# Designing a minibinder for a thioredoxin domain

The target is a thioredoxin domain-containing protein from Comamonadaceae.

Target sequence: MLISNTPSSNSLLVVCLCADWCGVCREYLDRFDQVKALILADDPNARFLWIDVEDDADLLHPMDVDDFPTLLIAMGDNPHFFGPLVPQAQTLERMIRTALKATANEGLADPNLRALVGRIQTEKTDP

Starting binder sequence: SIEEKIKAAEQYLEENKEILEILDKETEKYDEEYRKVIETEGLKELFAKYRPVHKIMLSIYRTKKKLEKLKKLAKQ

Predicted starting complex, target first:
Amino acid sequence: MLISNTPSSNSLLVVCLCADWCGVCREYLDRFDQVKALILADDPNARFLWIDVEDDADLLHPMDVDDFPTLLIAMGDNPHFFGPLVPQAQTLERMIRTALKATANEGLADPNLRALVGRIQTEKTDP
Amino acid sequence: SIEEKIKAAEQYLEENKEILEILDKETEKYDEEYRKVIETEGLKELFAKYRPVHKIMLSIYRTKKKLEKLKKLAKQ
């Protein structure tokens, strides 16, 4: 009945954390959207989010994000990557493909990151 | 109150107006330099180099953005 098996959720979450005043970020948005389209063709349940760190400071607290762009990649509730990333489409795609191949126990253990992923999953539902 | 928050933001920006003017004048140069650097592999040291500049930009521009939002709520 309902239980199920909750699939260990393998839903992909990709978040770019940036600031509006950063020109590298503004230029990266098109590349981020290119990767989004590529991944959604194979994984239509993936979620790609663009978060302005000044607008969503409360969501990010207590995390400080001062490197731009910074990427968060999670599978379900498990963060697999968090950190600055060169703003190239091929680099992001490679990091995503690595996360898609990882097992749940290969995720990052940082409790603040896990809590952040949980808040994003709860508060930033798709439109 | 909204007016108290607006006044605090304006005071902060006035206290830092010389820094804001420098940031505004140098933003294009910052973007050009950062773009060149961040496209290079092996960036840990380079992110650390720019982090202090980013902290200053976040402090000033976050307040400026907050002020614009507060004025919009006050129906300006």

Every structure and binding effect described here is a computed prediction rather than a measurement.

## 1. Y34I

Q: Y34, in the binder's first helix, rests against target C22 and V24 and hydrogen bonds to the backbone of F68. What does Y34I do to binding?

A: It is predicted to impair binding severely, so the starting design remains the current lead. The mutant cannot be placed reliably on the target. Isoleucine is shorter and has no hydroxyl, so it probably gives up both reach and the hydrogen bond.

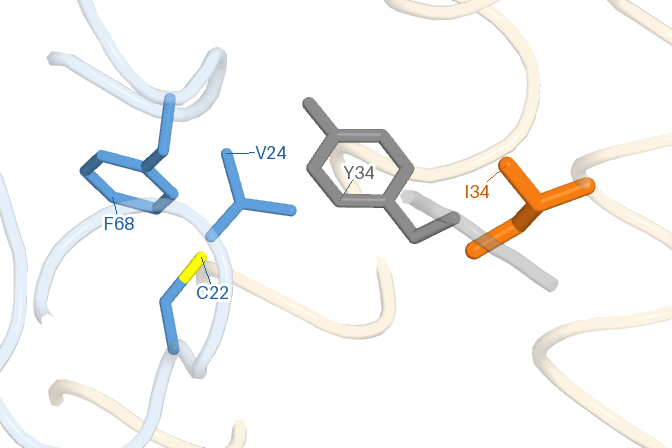
Y34I overlaid on the earlier pose, with the old side chain gray, the new one orange, and target C22, V24 and F68 blue. Each close-up shows one of several predicted models, with close polar atoms joined by dashes; the text goes by what most predictions agree on, which may be fewer bonds.

## 2. D31S and Y61L

Q: Binder D31 hydrogen bonds to the backbone of target G23 and forms a salt bridge with R26. In the binder's second helix, Y61 leans on target W21. Would D31S with Y61L help or hurt the interaction?

A: Hurt, and badly, according to the prediction, which finds no dependable binding mode. Serine removes a charge and leucine an aromatic ring, and either loss could contribute.

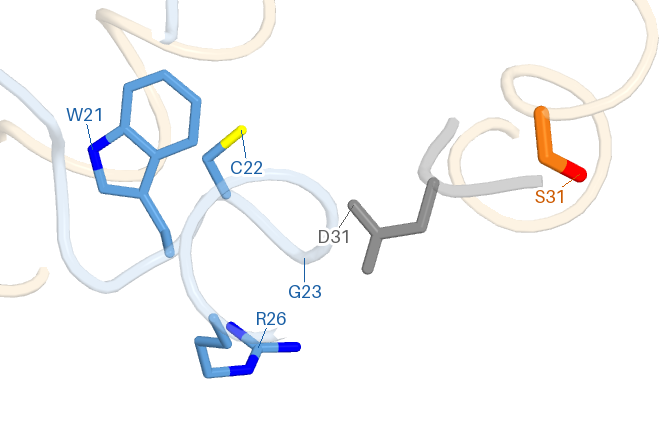
D31S overlaid on the earlier pose, near target W21, G23 and R26.

## 3. R51H and R62V

Q: Binder R51 touches target D66 and pairs with D67, while binder R62 meets target E54 through packing and a backbone hydrogen bond. What is the expected outcome of R51H with R62V?

A: Binding is expected to be greatly diminished, and the complex is poorly defined. Both arginines face acidic residues, so losing positive charge is a plausible cause, though their effects cannot be separated here.

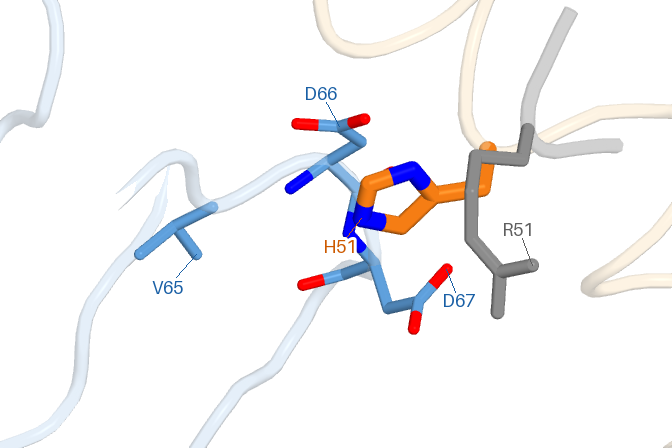
R51H overlaid on the earlier pose, beside target V65, D66 and D67.

## 4. R35Q and K55L

Q: Binder R35 forms a salt bridge with target E27, as binder K55 does with target D66. How do R35Q and K55L together affect binding?

A: They sharply impair predicted binding and leave the binder's placement uncertain. Neither replacement is charged, so the likely cost is the loss of partners for the target's carboxylates.

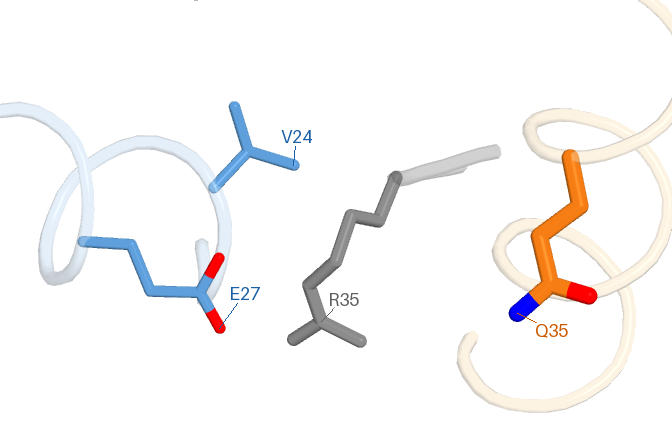
R35Q overlaid on the earlier pose, with target V24 and E27.

## 5. Y61L

Q: Binder Y61 lies against the ring of target W21. Would Y61L on its own help or hurt?

A: It is predicted to hurt, and no trustworthy arrangement emerges. Leucine is hydrophobic but may cover tryptophan less well than a flat ring does. The drop is milder than in design 2, suggesting that D31S adds a cost there.

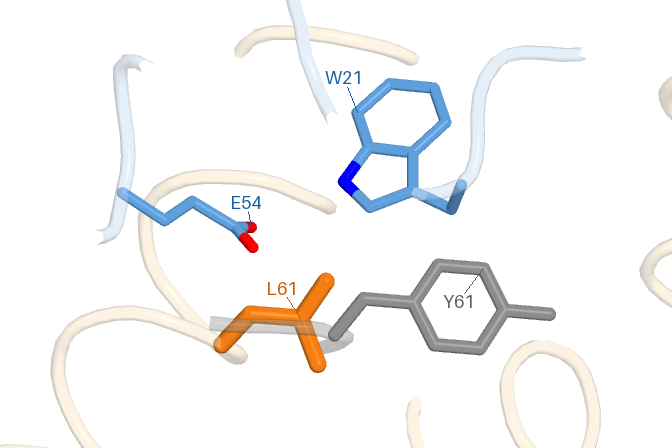
Y61L next to target W21 and E54.

## 6. H54F

Q: Binder H54 nestles against target W21 and F68 and hydrogen bonds to the backbone of D66. What should we expect from H54F?

A: Much weaker predicted binding, without a reliable model of the complex. Phenylalanine keeps a ring but is larger and has no nitrogen for hydrogen bonding. It may crowd the site or leave a target backbone group covered and unpartnered.

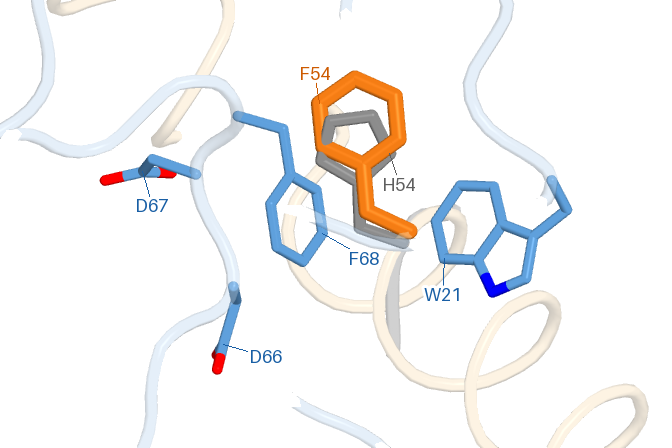
H54F overlaid on the earlier pose, among target W21, D66 and F68.

## 7. R62E

Q: Binder R62 sits against target E54, with a backbone hydrogen bond between them. What does R62E do to binding?

A: It impairs computed binding heavily, and the new contacts cannot be assigned with confidence. Target D52, E54, D55 and D56 form an acidic stretch, which would probably repel an incoming glutamate.

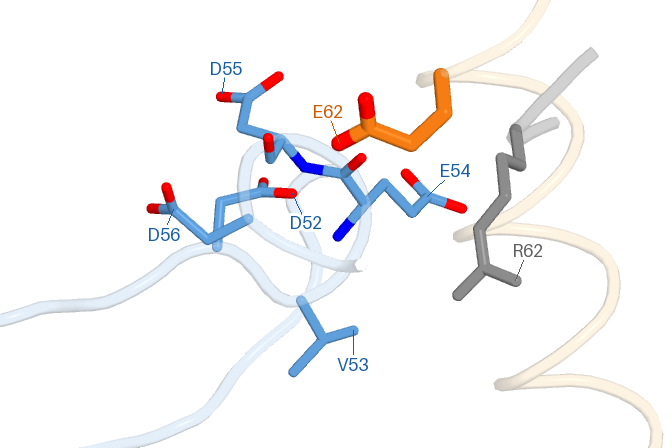
R62E overlaid on the earlier pose, facing target D52, E54, D55 and D56.

## 8. R35K and M57F

Q: Binder R35 pairs with target E27, and binder M57 touches target W21. Would R35K with M57F help or hurt?

A: Hurt, the prediction says, and the bound position is unclear. Lysine keeps the charge but changes its reach and geometry, while phenylalanine replaces a flexible chain with a rigid ring. Either could spoil the fit.

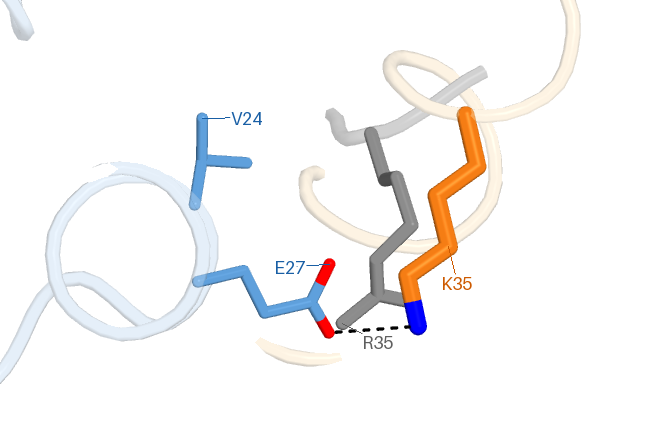
R35K beside target V24 and E27.

## 9. L43W

Q: L43, early in the binder's second helix, contacts target V86. What is the expected outcome of L43W?

A: Predicted binding is about unchanged, so the mutation is not kept. W43 still contacts V86, and its extra bulk finds no new partner.

The first helix shifts its contacts, however. Binder T27 takes over target W21 from binder Y30, which now meets target V24 and the backbone of F68. Binder D31 loses its bonds to target G23 and R26. These gains and losses may roughly cancel.

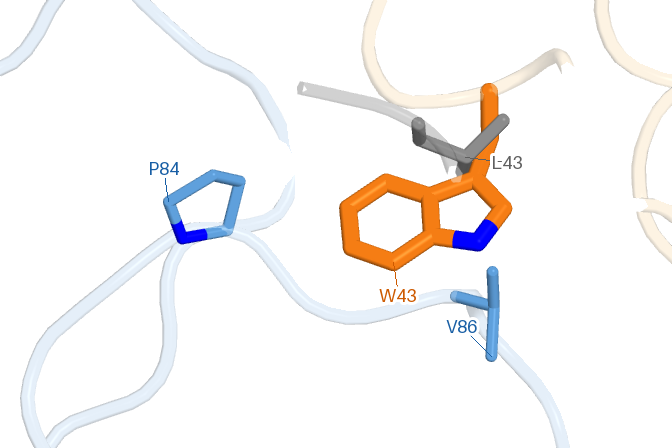
L43W with target P84 and V86.

## 10. H54F and M57F

Q: Binder H54 and M57 both touch target W21, and H54 also engages target F68 and the backbone of D66. What do H54F and M57F together do to binding?

A: They are predicted to impair it greatly, and the binder finds no convincing position. A phenylalanine at 57 does not rescue H54F, which fits the idea that more aromatic surface cannot replace histidine's hydrogen bond.

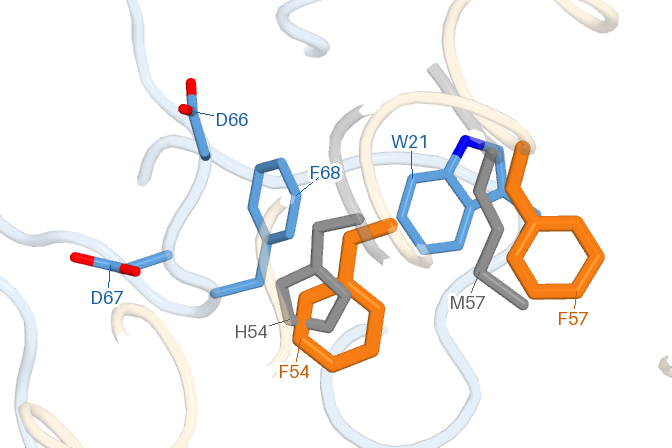
H54F and M57F overlaid on the earlier pose, near target W21, D66 and F68.

## 11. F47Y and L58F

Q: In the binder's second helix, F47 rests on target D67 and P84, and L58 fits among target W21, E54, D66 and F68. Would F47Y with L58F help or hurt?

A: The pair is predicted to hurt, and the structure is too uncertain to read contacts from. L58 is closely surrounded, so a larger ring may not fit, but this design isolates neither mutation.

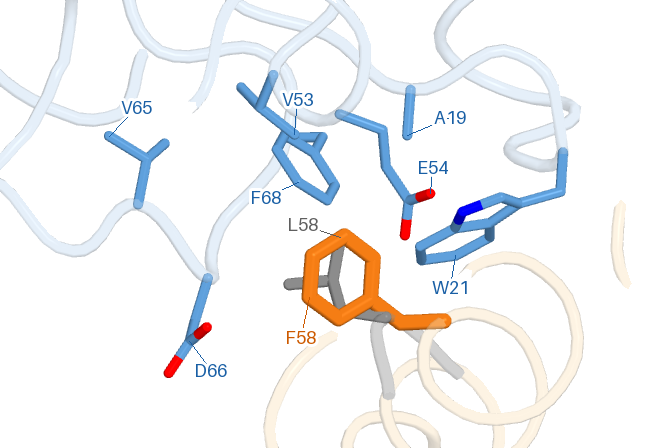
L58F among target W21, E54, D66 and F68.

## 12. F47Y and K65R

Q: Binder F47 touches target D67 and P84. Farther along the same helix, K65 forms salt bridges with target D20, D52 and D55. What is the expected outcome of F47Y with K65R?

A: Greatly improved predicted binding. This design becomes the current lead, and both mutations carry forward.

Y47 keeps the old contacts, adds target F68 and hydrogen bonds to the backbone of P69. R65 pairs with target D52, E54 and D55, giving up D20. The first helix also rearranges as in design 9: binder T27 replaces Y30 on target W21, Y30 moves to target V24 and F68, and binder D31 releases its bonds to target G23 and R26.

Arginine's broad charged group may suit the acidic cluster, and the tyrosine hydroxyl may help too, but neither mutation can take sole credit.

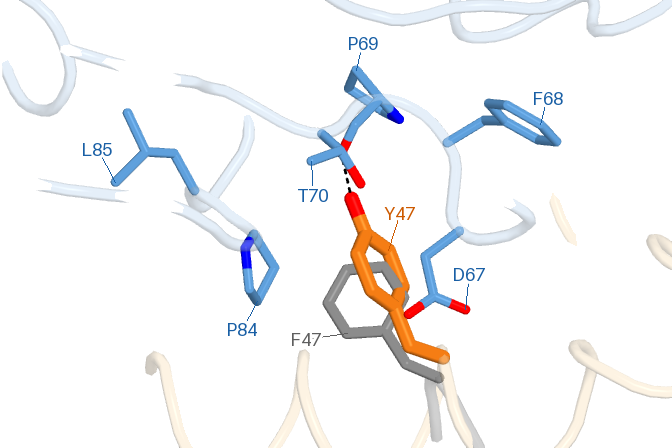
F47Y with target D67, F68, P69 and P84.

## 13. T27V

Q: In the current lead, binder T27 lies against target W21. What does T27V do to binding?

A: It strongly impairs predicted binding. Valine swaps a hydroxyl for a methyl group and still touches W21, so the contacts do not explain the drop.

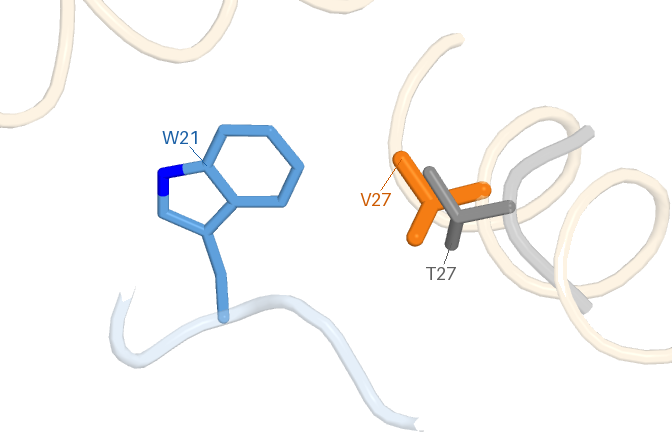
T27V beside target W21.

## 14. L43W

Q: Binder L43 now lies along target P84, L85 and V86. Would L43W help or hurt in this setting?

A: Hurt, by a wide computed margin. W43 keeps the same partners, and new hydrogen bonds link binder I38 to target Q88 and binder Y47 to target L85. However, binder Y34 loses target P69 and its own hydrogen bond to the L85 backbone, while binder D31 leaves target V24.

The bulky ring may disturb how Y34 sits in this lead. The starting design lacks those Y34 contacts, which could be why it tolerates the same mutation.

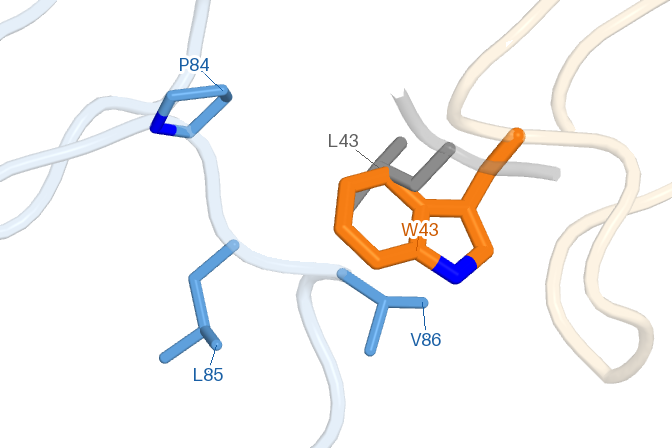
L43W along target P84, L85 and V86.

## 15. L43V

Q: With binder L43 again starting against target P84, L85 and V86, what should we expect from L43V?

A: Greatly diminished binding is predicted. V43 reaches only V86. Binder Y34 again loses target P69 and L85, and binder Y47 loses target F68. Valine seems too short and tryptophan too bulky, pointing to a preference for leucine's size in this lead.

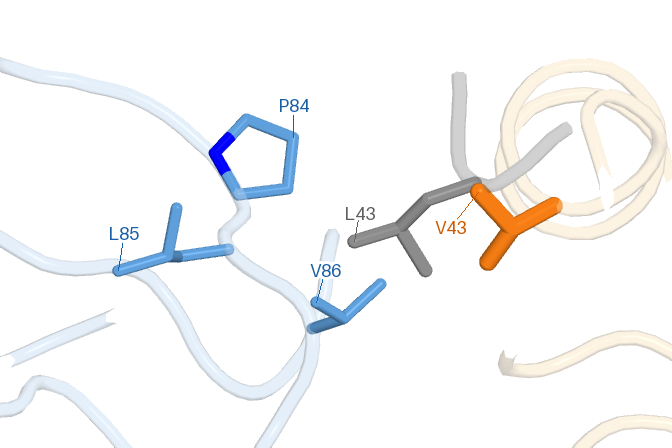
L43V with target P84, L85 and V86.

## 16. Y47L

Q: Binder Y47 contacts target D67, F68 and P84 and hydrogen bonds to the backbone of P69. What does Y47L do to binding?

A: It enhances predicted binding, and this design, still carrying R65, becomes the current lead.

L47 keeps only D67 and P84, and binder H54 loses its packing against target D66 and F68. In exchange, binder Y34 and V37 meet target V86, and V37 gains a backbone hydrogen bond to target Q88. The smaller side chain may let the end of the first helix and the following loop settle closer. Tyrosine's hydrogen bond at 47 appears dispensable.

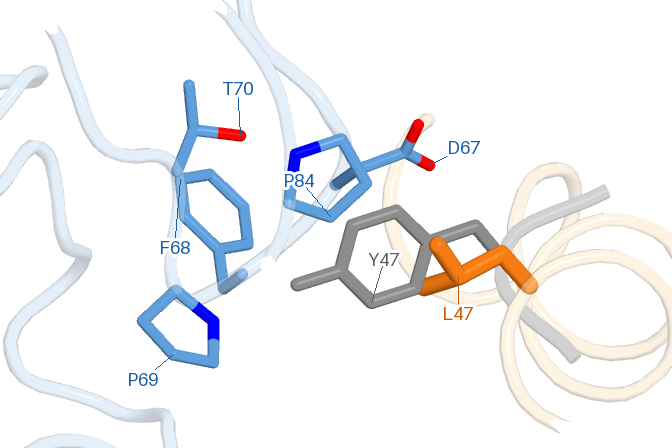
Y47L near target D67, F68, P69 and P84.

## 17. T27V

Q: With L47 in place, binder T27 still touches target W21. Would T27V help or hurt here?

A: Neither, really. Predicted binding is about the same, and the current lead keeps threonine. V27 contacts W21 just as in design 13, so the contacts do not reveal why the mutation is costly there and neutral here.

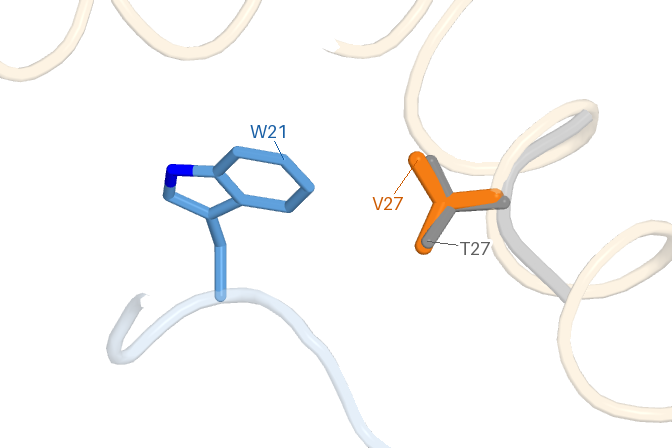
T27V next to target W21.

## 18. R65Q

Q: Binder R65 forms salt bridges with target D52, E54 and D55 and also rests against E54. What is the expected outcome of R65Q?

A: Binding is expected to fall steeply, and no well-defined complex is found. Glutamine can hydrogen bond but is shorter and neutral, suggesting that this acidic loop needs a long, positively charged partner.

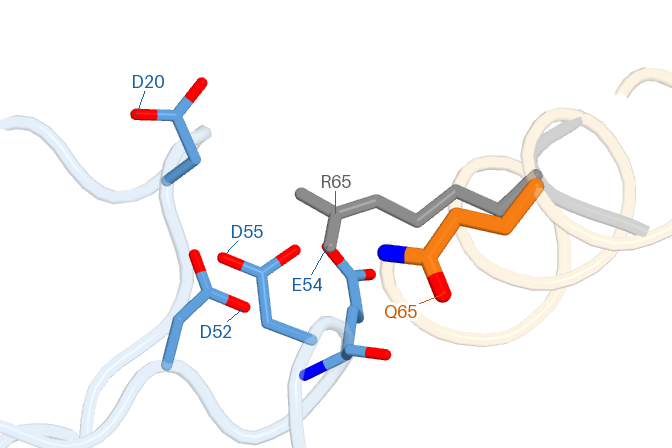
R65Q overlaid on the earlier pose, facing target D20, D52, E54 and D55.

## 19. I38L

Q: I38, in the loop between the binder's helices, only grazes target V86 and Q88. What does I38L do to binding?

A: It severely impairs modelled binding. L38 reaches target P87, but the first helix returns to its starting contacts. Binder Y30 leaves target V24 and F68 for W21, which binder T27 no longer touches, and binder D31 regains its bonds to target G23 and R26. Isoleucine's branching may help position the loop and helix, even with little direct contact.

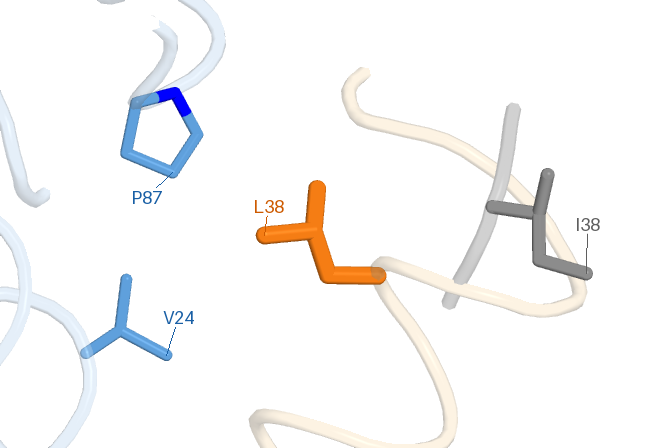
I38L near target V24 and P87, with the earlier binder overlaid on the new pose.

## What this target wants from a binder

The best overall is design 16. It differs from the start by F47L and K65R and is predicted to bind far better, with a confidently modelled interface.

Final binder sequence: SIEEKIKAAEQYLEENKEILEILDKETEKYDEEYRKVIETEGLKELLAKYRPVHKIMLSIYRTKRKLEKLKKLAKQ

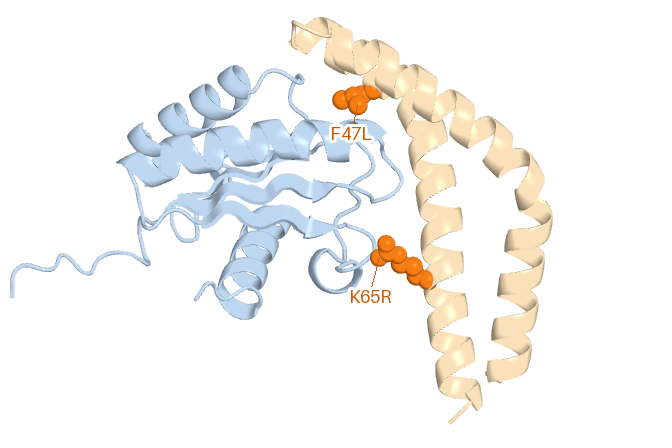
The final complex, with the target pale blue, the binder pale orange, and the F47L and K65R side chains as orange spheres.

The predictions favor positive charge opposite the target's acidic residues. Binder R65 faces target D52, E54 and D55, while binder R35, R51 and K55 pair with target E27, D67 and D66, respectively. The case is clearest for R65, since the other three are changed only in double mutants. A negative charge at binder position 62 is disfavored in the starting design, although R62 is not among the final contacts.

Around target W21, the favored design places binder T27, H54, M57, L58 and Y61. Single mutations favor a ring that can hydrogen bond at 54 and tyrosine over leucine at 61. Every design that introduces phenylalanine at 54, 57 or 58 fares worse.

Along target V24 and the loops bearing F68 and P84 to Q88, the predictions favor hydrophobic packing combined with backbone hydrogen bonds. Binder Y30 and Y34 supply both, supported by D31 and V37. Leucine is preferred at binder positions 43 and 47, and isoleucine at 38.

The predictions argue against removing positive charges, replacing Y34 or H54 with purely hydrophobic residues, and resizing L43. They also favor rechecking a mutation whenever the lead changes, since L43W and T27V are each neutral in one background and very costly in another.